# Binder mutations against a Lutibacter sensor of ECF-type sigma factor

Target sequence: MKKMKKLLFLTYIILLTTNTSFSQQQNRQRIKALKTAYITEALNLSPNEAEKFWPIYNMYTTKIQALKMSLEGGLQHKVQLAGGIDYLSNKEAQKLIDDVILTEQQITDNKIKLVKELSKIISAVKIIRLKKAEKEFNRRILREFSRRKKLQRQ

Starting binder sequence: DREERRRFLRELARAVYLIALRYEPDFTAEDQNLLDALQAFNQLPLDDLEDEDFAWAEDVLRGVFEAVRREAGEAAYRSMLEELRRLFR

Modelled complex:
């Protein structure tokens, strides 16, 4: 039937596009879940601590990451438009410097706020351990995905 | 010099991540793992990085270049190389 074949075609196309988006979304959710589990265990967070910790940690680290991306992306974009660093005018370079100063201040302020808010929830020892746990997680991700790619090459 | 090479690789990894992220919708899930690995490298403090970490990062960078060329096409690959050339000149 013509309607049946069209429905199967549309369903197939939806599945192909959905699978692509679902795969991308599933990978990012998987990485986030892995980090959550790793840090919760590494800090030995109690259920009560974890319930308070994760909303605060996620809010500040998301904001800090967005500020870092904006800083690096903005600099990279302006240098690209000029054709390279040596082609920036003094006016353009001064504007970049001003933006860097403001954004670095915002990053620092949010890092300080994060530590202050976490101090209300977990011990100072757990806050120190957090920095080590974040580093250990990132090194694990770097190694695992690098090794997995090599092993899967044909 | 070793320290100069390490700073260069870090700056390259940062620039490549930002550029390659524009092509992420074209990547396979496996190639997106390479972007996650590159981001993880960029999150590690430079002073805490070991030679092995840089060796892993070089492999990841190679994979990202290959992914852009394969999945986003030759024009996207050449555009990325030109952007990098301007950034590092």
């Amino acid at each position: 039937m013509k309607k049946m074949k069209k429905l199967l075609f549309l369903t197939y196309i939806i599945l192909l596009t959905t699978n692509t988006s679902f795969s991308q979304q599933q990978n990012r959710q998987r990485i986030k879940a892995l980090k959550t589990a790793y840090i919760t265990e590494a800090l030995n967070l109690s259920p009560n601590e974890a319930e308070k910790f994760w909303p605060i940690y996620n809010m500040y680290t998301t904001k800090i990451q967005a500020l870092k991306m904006s800083l690096e992306g903005g600099l990279q974009h302006k240098v690209q438009l000029a054709g390279g660093i040596d082609y920036l005018s003094n006016k353009e370079a001064q504007k970049l410097i001003d933006d860097v100063i403001l954004t670095e201040q915002q990053i620092t302020d949010n890092k300080i706020k994060l530590v202050k808010e976490l101090s209300k929830i977990i011990s100072a020892v757990k806050i120190i351990r957090l920095k080590k746990a974040e580093k250990e997680f990132n090194r694990r991700i770097l190694r695992e995905f690098s090794r997995r790619k090599k092993l899967q090459r044909q | 010099d070793r320290e100069e090479r390490r700073r260069f690789l870090r700056e390259l990894a940062r620039a490549v991540y930002l550029i390659a992220l524009r092509y992420e919708p074209d990547f396979t899930a496996e190639d997106q793992n390479l972007l996650d690995a590159l981001q993880a490298f960029n999150q590690l403090p430079l002073d805490d990085l070991e030679d092995e970490d840089f060796a892993w990062a070089e492999d990841v960078l190679r994979g990202v270049f290959e992914a852009v060329r394969r999945e986003a096409g030759e024009a996207a690959y050449r555009s990325m190389l030109e952007e990098l050339r301007r950034l590092f000149r």

All structures and outcomes below are computed predictions, and none was measured experimentally.

## Round 1

Mutating the binder's Glu30 to Met and Leu34 to Met left predicted affinity about level. Glu30 had no steady partner, and Met30 only grazed target Phe145 and Gln152. Met34 rested against target Lys149 as leucine had, suggesting that either nonpolar side chain suited the lysine's hydrocarbon stem. The starting design remained the current lead.

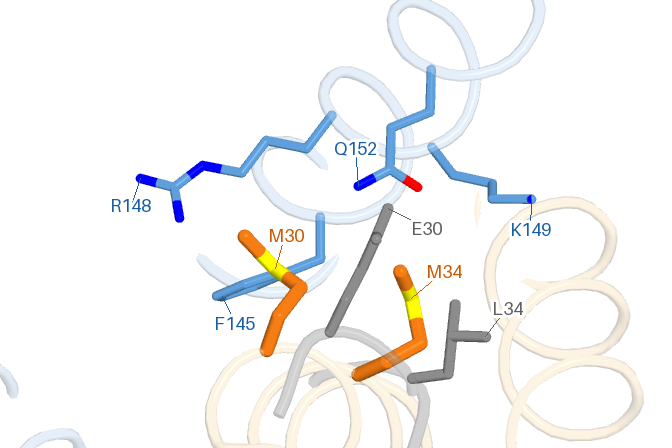
Glu30 to Met and Leu34 to Met near target Phe145, Arg148, Lys149 and Gln152, with old side chains gray, new ones orange and target residues blue. Here and below, any dashes link polar atoms that lie close in one sampled model; a bond that most other predictions lack is treated as absent in the text.

## Round 2

Gln32 to His with Glu83 to Ser pushed predicted binding downward. His32 kept the packing against target Gln24 and added a hydrogen bond, but the short Ser83 scarcely reached target Gln80, against which glutamate had lain. That loss may have outweighed the new bond, and the pair was dropped.

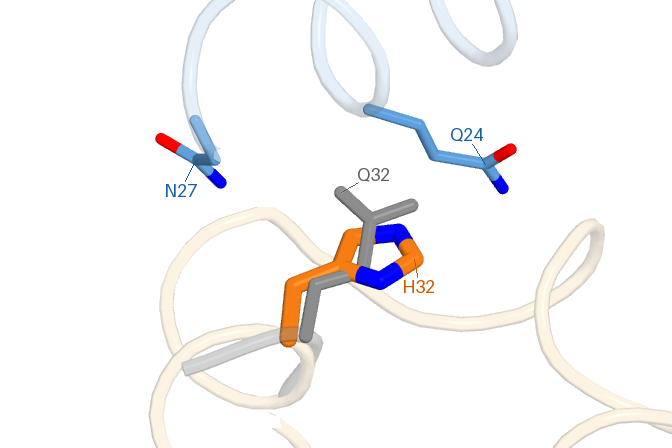
Gln32 to His beside target Gln24 and Asn27.

## Round 3

After Gln39 to Lys and Asp48 to Lys, the binder showed a large loss in predicted affinity. No reliable bound arrangement emerged. Gln39 had only brushed target Gln65, whereas the loop residue Asp48 had formed a salt bridge with target Lys135 and a backbone hydrogen bond to Arg139. Placing a positive charge beside these basic residues was the likelier cause. Neither mutation was kept.

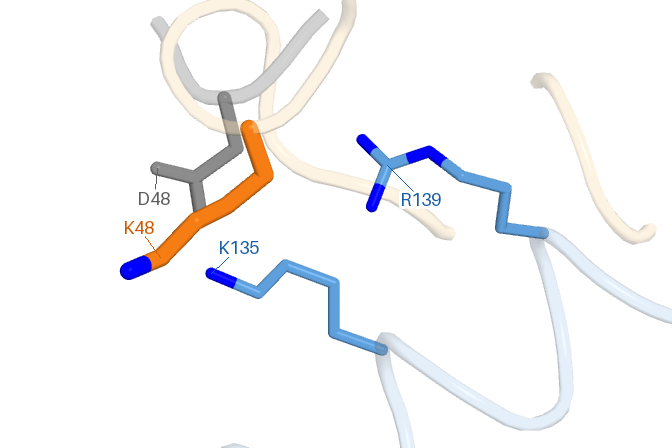
Asp48 to Lys, overlaid on the earlier pose, with target Lys135 and Arg139.

## Round 4

The variant with Gln43 to Phe and Asp48 to Trp was predicted to associate far less readily than the current lead. Its placement on the target was uncertain. Phenylalanine could not reproduce Gln43's hydrogen bond to target Gln65, and tryptophan lacked Asp48's charge for pairing with target Lys135. Either loss could have mattered, and both were reverted.

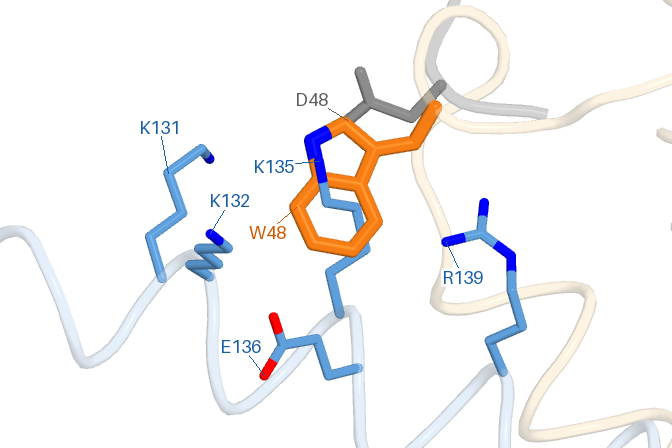
Asp48 to Trp, overlaid on the earlier pose, with target Lys131, Lys132, Lys135, Glu136 and Arg139.

## Round 5

Swapping Leu18 to Phe and Pro25 to Gly gave a stronger predicted binder. In the first helix, Leu18 had packed against target Glu72 and Gln76, and Phe18 extended this to Met69 and Gly73. Because glycine has no side chain, Gly73 plausibly left room for the ring to lie close. Binder Ala15 and Ile19 also gained contacts with target Gln76, while position 25 still only skimmed target Gln24. Both mutations were carried forward in the new lead.

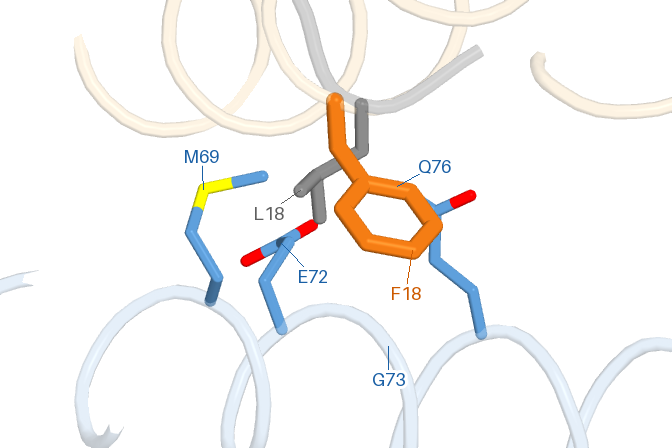
Leu18 to Phe with target Met69, Glu72, Gly73 and Gln76.

## Round 6

For Leu44 to Ala with Arg86 to Asn, predicted affinity declined steeply. The binder could not be placed with confidence. Leu44 had lain against target Lys135, Asn138 and Arg139, and Arg86, in the last helix, against target Gln80 and Gly83. Shortening both probably removed packing from two separate patches, and the current lead stood.

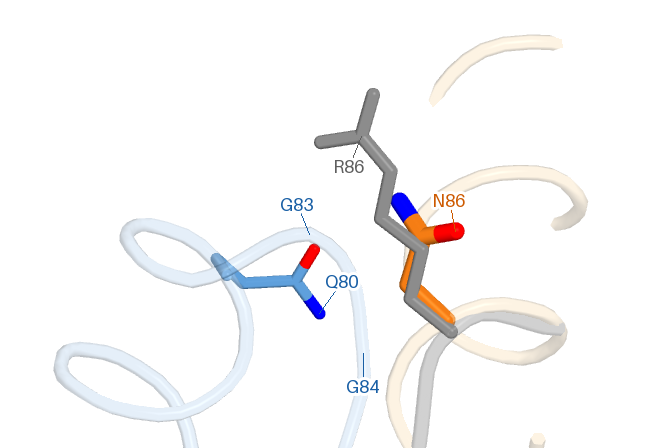
Arg86 to Asn, overlaid on the earlier pose, with target Gln80, Gly83 and Gly84.

## Round 7

Ala37 to Asn with Arg70 to Phe sent predicted affinity sharply down. No dependable complex was obtained. Ala37, in the second helix, had nestled against target Leu142 and Phe145, a hydrophobic spot likely to disfavor a larger, polar amide. Removing Arg70's positive charge from near target Arg147 might have been expected to help, but the pair was discarded.

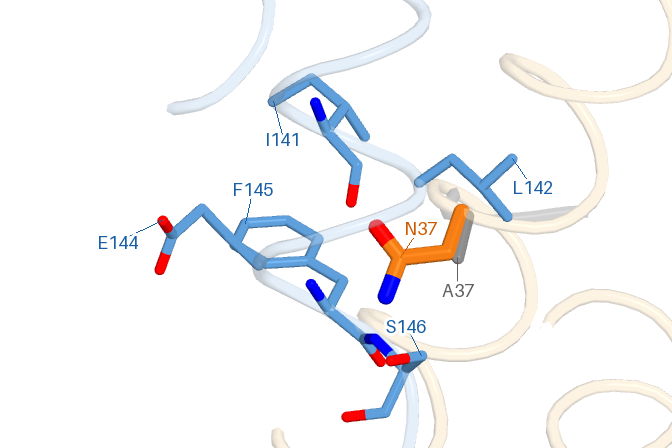
Ala37 to Asn, overlaid on the earlier pose, with target Ile141, Leu142, Glu144, Phe145 and Ser146.

## Round 8

Asp53 to Asn with Glu83 to Met drove predicted binding far lower. Neutral Asn53 lost the salt bridge to target Arg139, while Met83 preserved the packing and backbone hydrogen bond with target Gln80. The binder shifted, bringing its Phe8 against target Lys5, Leu8 and Phe9. The missing charge pair seemed the likelier trigger, and neither mutation was retained.

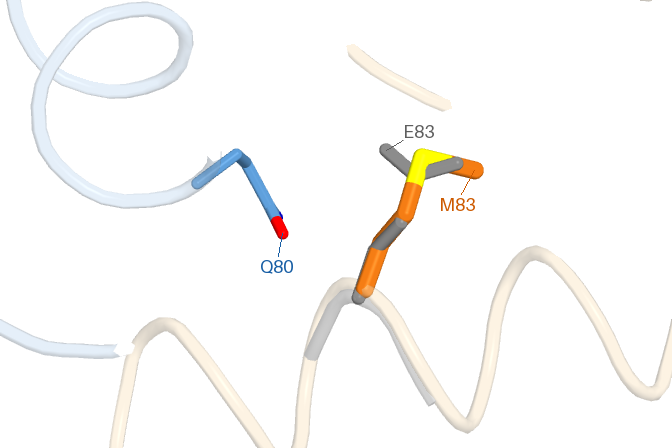
Glu83 to Met beside target Gln80, with the old binder overlaid on the new pose.

## Round 9

After Arg7 to Glu and Trp56 to Asp, predicted affinity was roughly on a par with the current lead. Position 7 had no steady partner in either form. In the third helix, Trp56 had covered target Leu142, Arg143, Ser146 and Arg148. Asp56 still packed against Leu142 and Ser146, and added hydrogen bonds to Ser146 and a salt bridge to Arg143. Polar contacts apparently made up for the lost bulk, and the lead was unchanged.

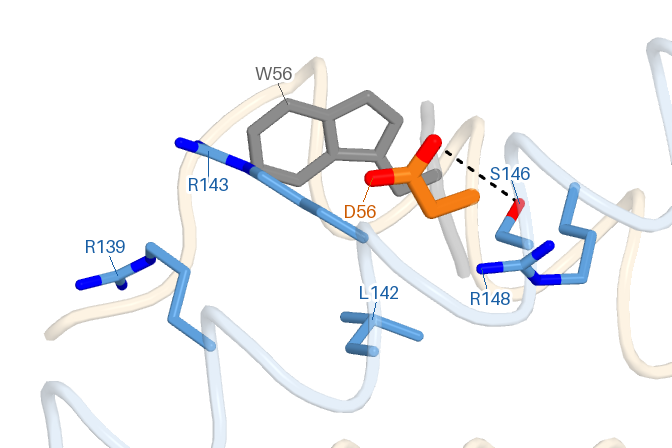
Trp56 to Asp with target Arg139, Leu142, Arg143, Ser146 and Arg148.

## Round 10

With Gln32 to Asn and Gln43 to Leu, the binder was predicted to associate much less readily. Asn32 gained a hydrogen bond to target Gln24. Leu43 kept the packing against target Asn138 but lost glutamine's hydrogen bonds to Gln65 and Lys68, suggesting that nonpolar contact alone was insufficient there. Binder Ala15 and Ile19 also lost hold of target Gln76. The pair was set aside.

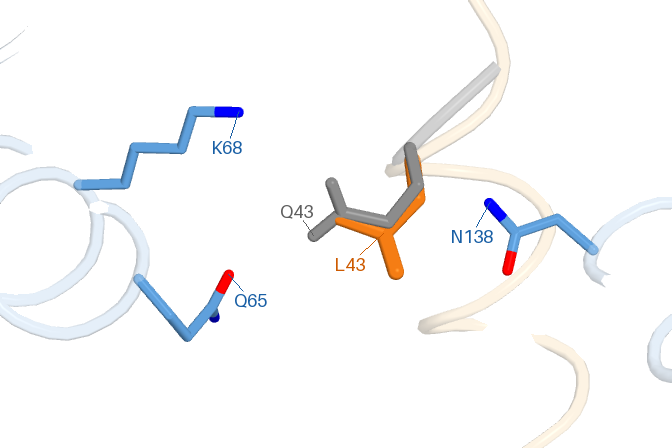
Gln43 to Leu with target Gln65, Lys68 and Asn138.

## Round 11

Swapping Gln43 to Glu and Val60 to Phe produced a far weaker predicted binder. Glu43 formed a salt bridge with target Lys68 but lost Gln65 and Asn138, perhaps partly because a carboxylate cannot donate hydrogen bonds as an amide does. Val60 had touched target Ser146, whereas the bulkier Phe60 met Leu142 and Phe145. The binder moved, and its first helix lost contacts with target Met69 and Gln76. Both mutations were reverted.

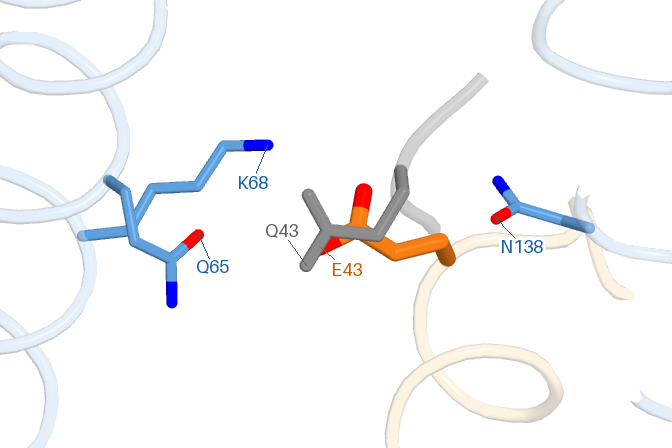
Gln43 to Glu with target Gln65, Lys68 and Asn138.

## Round 12

For Asn33 to Gln with Arg70 to Glu, predicted affinity fell markedly. The bound position was unresolved. Asn33 had hydrogen-bonded to target Arg30 and packed against Phe145, a fit that an extra methylene may have spoiled. Glu70 should have suited target Arg147 in charge, so the contacts did not explain why both variants at position 70 fared poorly. The current lead was kept.

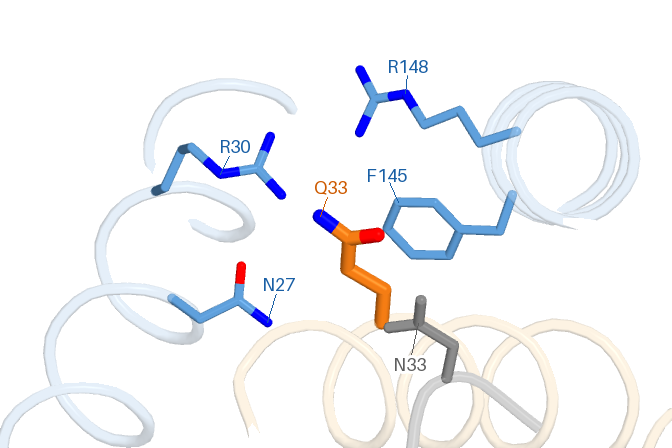
Asn33 to Gln, overlaid on the earlier pose, with target Asn27, Arg30, Phe145 and Arg148.

## Round 13

Phe18 to Glu with Leu44 to Met brought predicted affinity far down. Glu18 made only glancing contact with the patch the ring had covered, and put a negative charge near target Glu72. Met44 kept target Asn138 and Arg139 but lost Lys135. The binder shifted and its first helix shed further contacts, pointing to position 18 as the likelier cause. The pair was dropped.

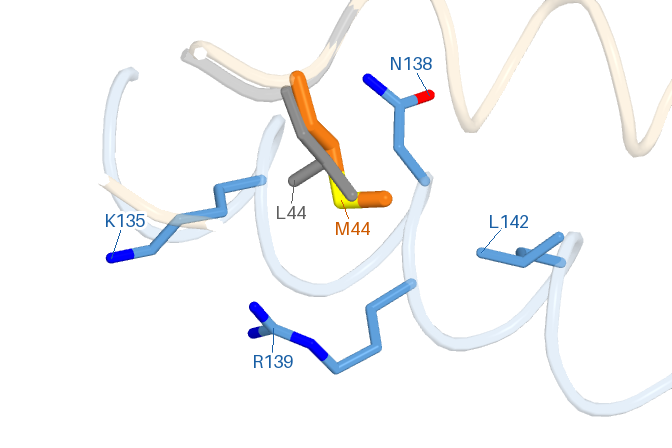
Leu44 to Met with target Lys135, Asn138, Arg139 and Leu142.

## Round 14

Arg14 to Lys with Trp56 to Asn moved predicted binding upward. Position 14 stayed in marginal contact with target Glu72. Asn56 gave up tryptophan's packing on target Arg143 and Arg148, but retained Leu142 and Ser146 and hydrogen-bonded to the serine. Binder Glu52 gained a salt bridge to target Arg143, and binder Glu30 a hydrogen bond to target Gln152, though some other polar contacts disappeared. As in round 9, a small polar residue appeared sufficient at position 56. This variant became the current lead.

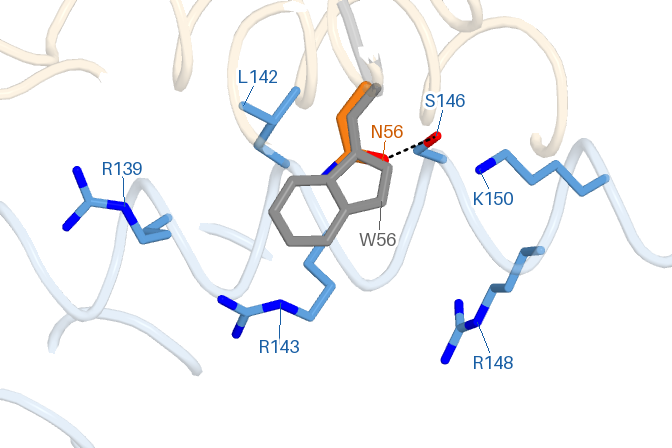
Trp56 to Asn with target Arg139, Leu142, Arg143, Ser146, Arg148 and Lys150.

## Round 15

After Leu44 to Ile and Arg62 to Glu, the binder showed a gain in predicted affinity. Ile44 packed against target Asn138 and Arg139 but, like methionine, missed Lys135, so that contact seemed dispensable. Arg62 had lain against the like-charged target Arg153, whereas Glu62 formed a salt bridge with target Lys149. Binder Glu50 also paired with target Arg139. Better charge matching plausibly contributed, and both mutations joined the current lead.

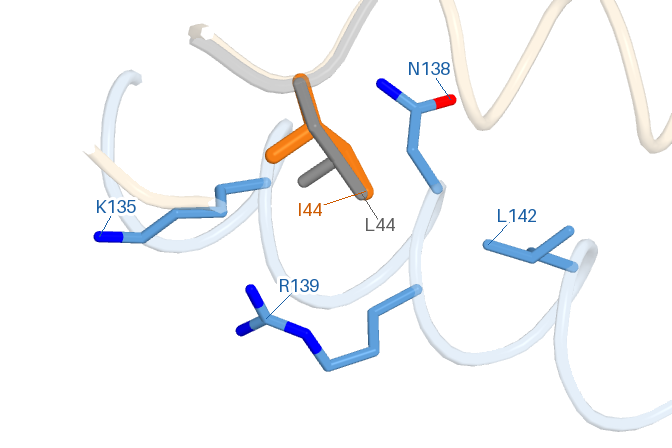
Leu44 to Ile with target Lys135, Asn138, Arg139 and Leu142.

## Round 16

The variant with Phe18 to Ala and Val60 to Thr was predicted to associate far less readily than the current lead. Ala18 barely reached target Gln76 and left Met69, Glu72 and Gly73, while binder Ala15 and Ile19 also lost Gln76. Thr60 loosened valine's packing against target Ser146. Together with rounds 5 and 13, this suggested a need for nonpolar bulk at position 18. Neither mutation was kept.

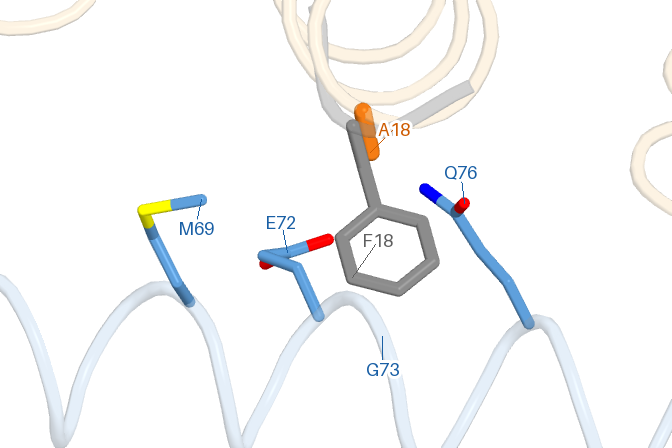
Phe18 to Ala with target Met69, Glu72, Gly73 and Gln76.

## What the predictions favor

The best design came from round 15 and was predicted to bind far better than the starting one, with a confidently modelled interface. It carried Arg14 to Lys, Leu18 to Phe, Pro25 to Gly, Leu44 to Ile, Trp56 to Asn and Arg62 to Glu.

Final binder sequence: DREERRRFLRELAKAVYFIALRYEGDFTAEDQNLLDALQAFNQIPLDDLEDEDFANAEDVLEGVFEAVRREAGEAAYRSMLEELRRLFR

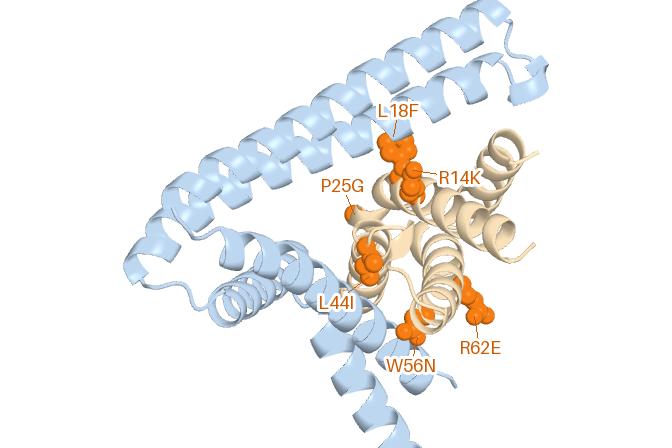
The final complex, with the target pale blue, the binder pale orange and side chains that differ from the start as orange spheres.

Because all mutations came in pairs, preferences at single positions were inferred. The predictions favored an aromatic ring at binder position 18, over target Met69, Glu72, Gly73 and Gln76. They also favored a small nonpolar residue at 37, against target Leu142 and Phe145, and a branched hydrophobic one at 44, against target Asn138 and Arg139. Binder Asn33, Gln43 and Asn56 supplied amides for hydrogen bonds to target Asn27, Gln65 and Ser146, respectively. Binder Val60 packed against target Ser146, and the long Glu83 and Arg86 against target Gln80.

The target's basic stretch from Lys135 to Lys150 was best matched by acidic binder residues, notably Asp48, Asp53 and Glu62. The predictions argued against removing the negative charge at 48 or 53, replacing Gln43 or Val60, enlarging 33 or 37, and putting a small or acidic side chain at 18.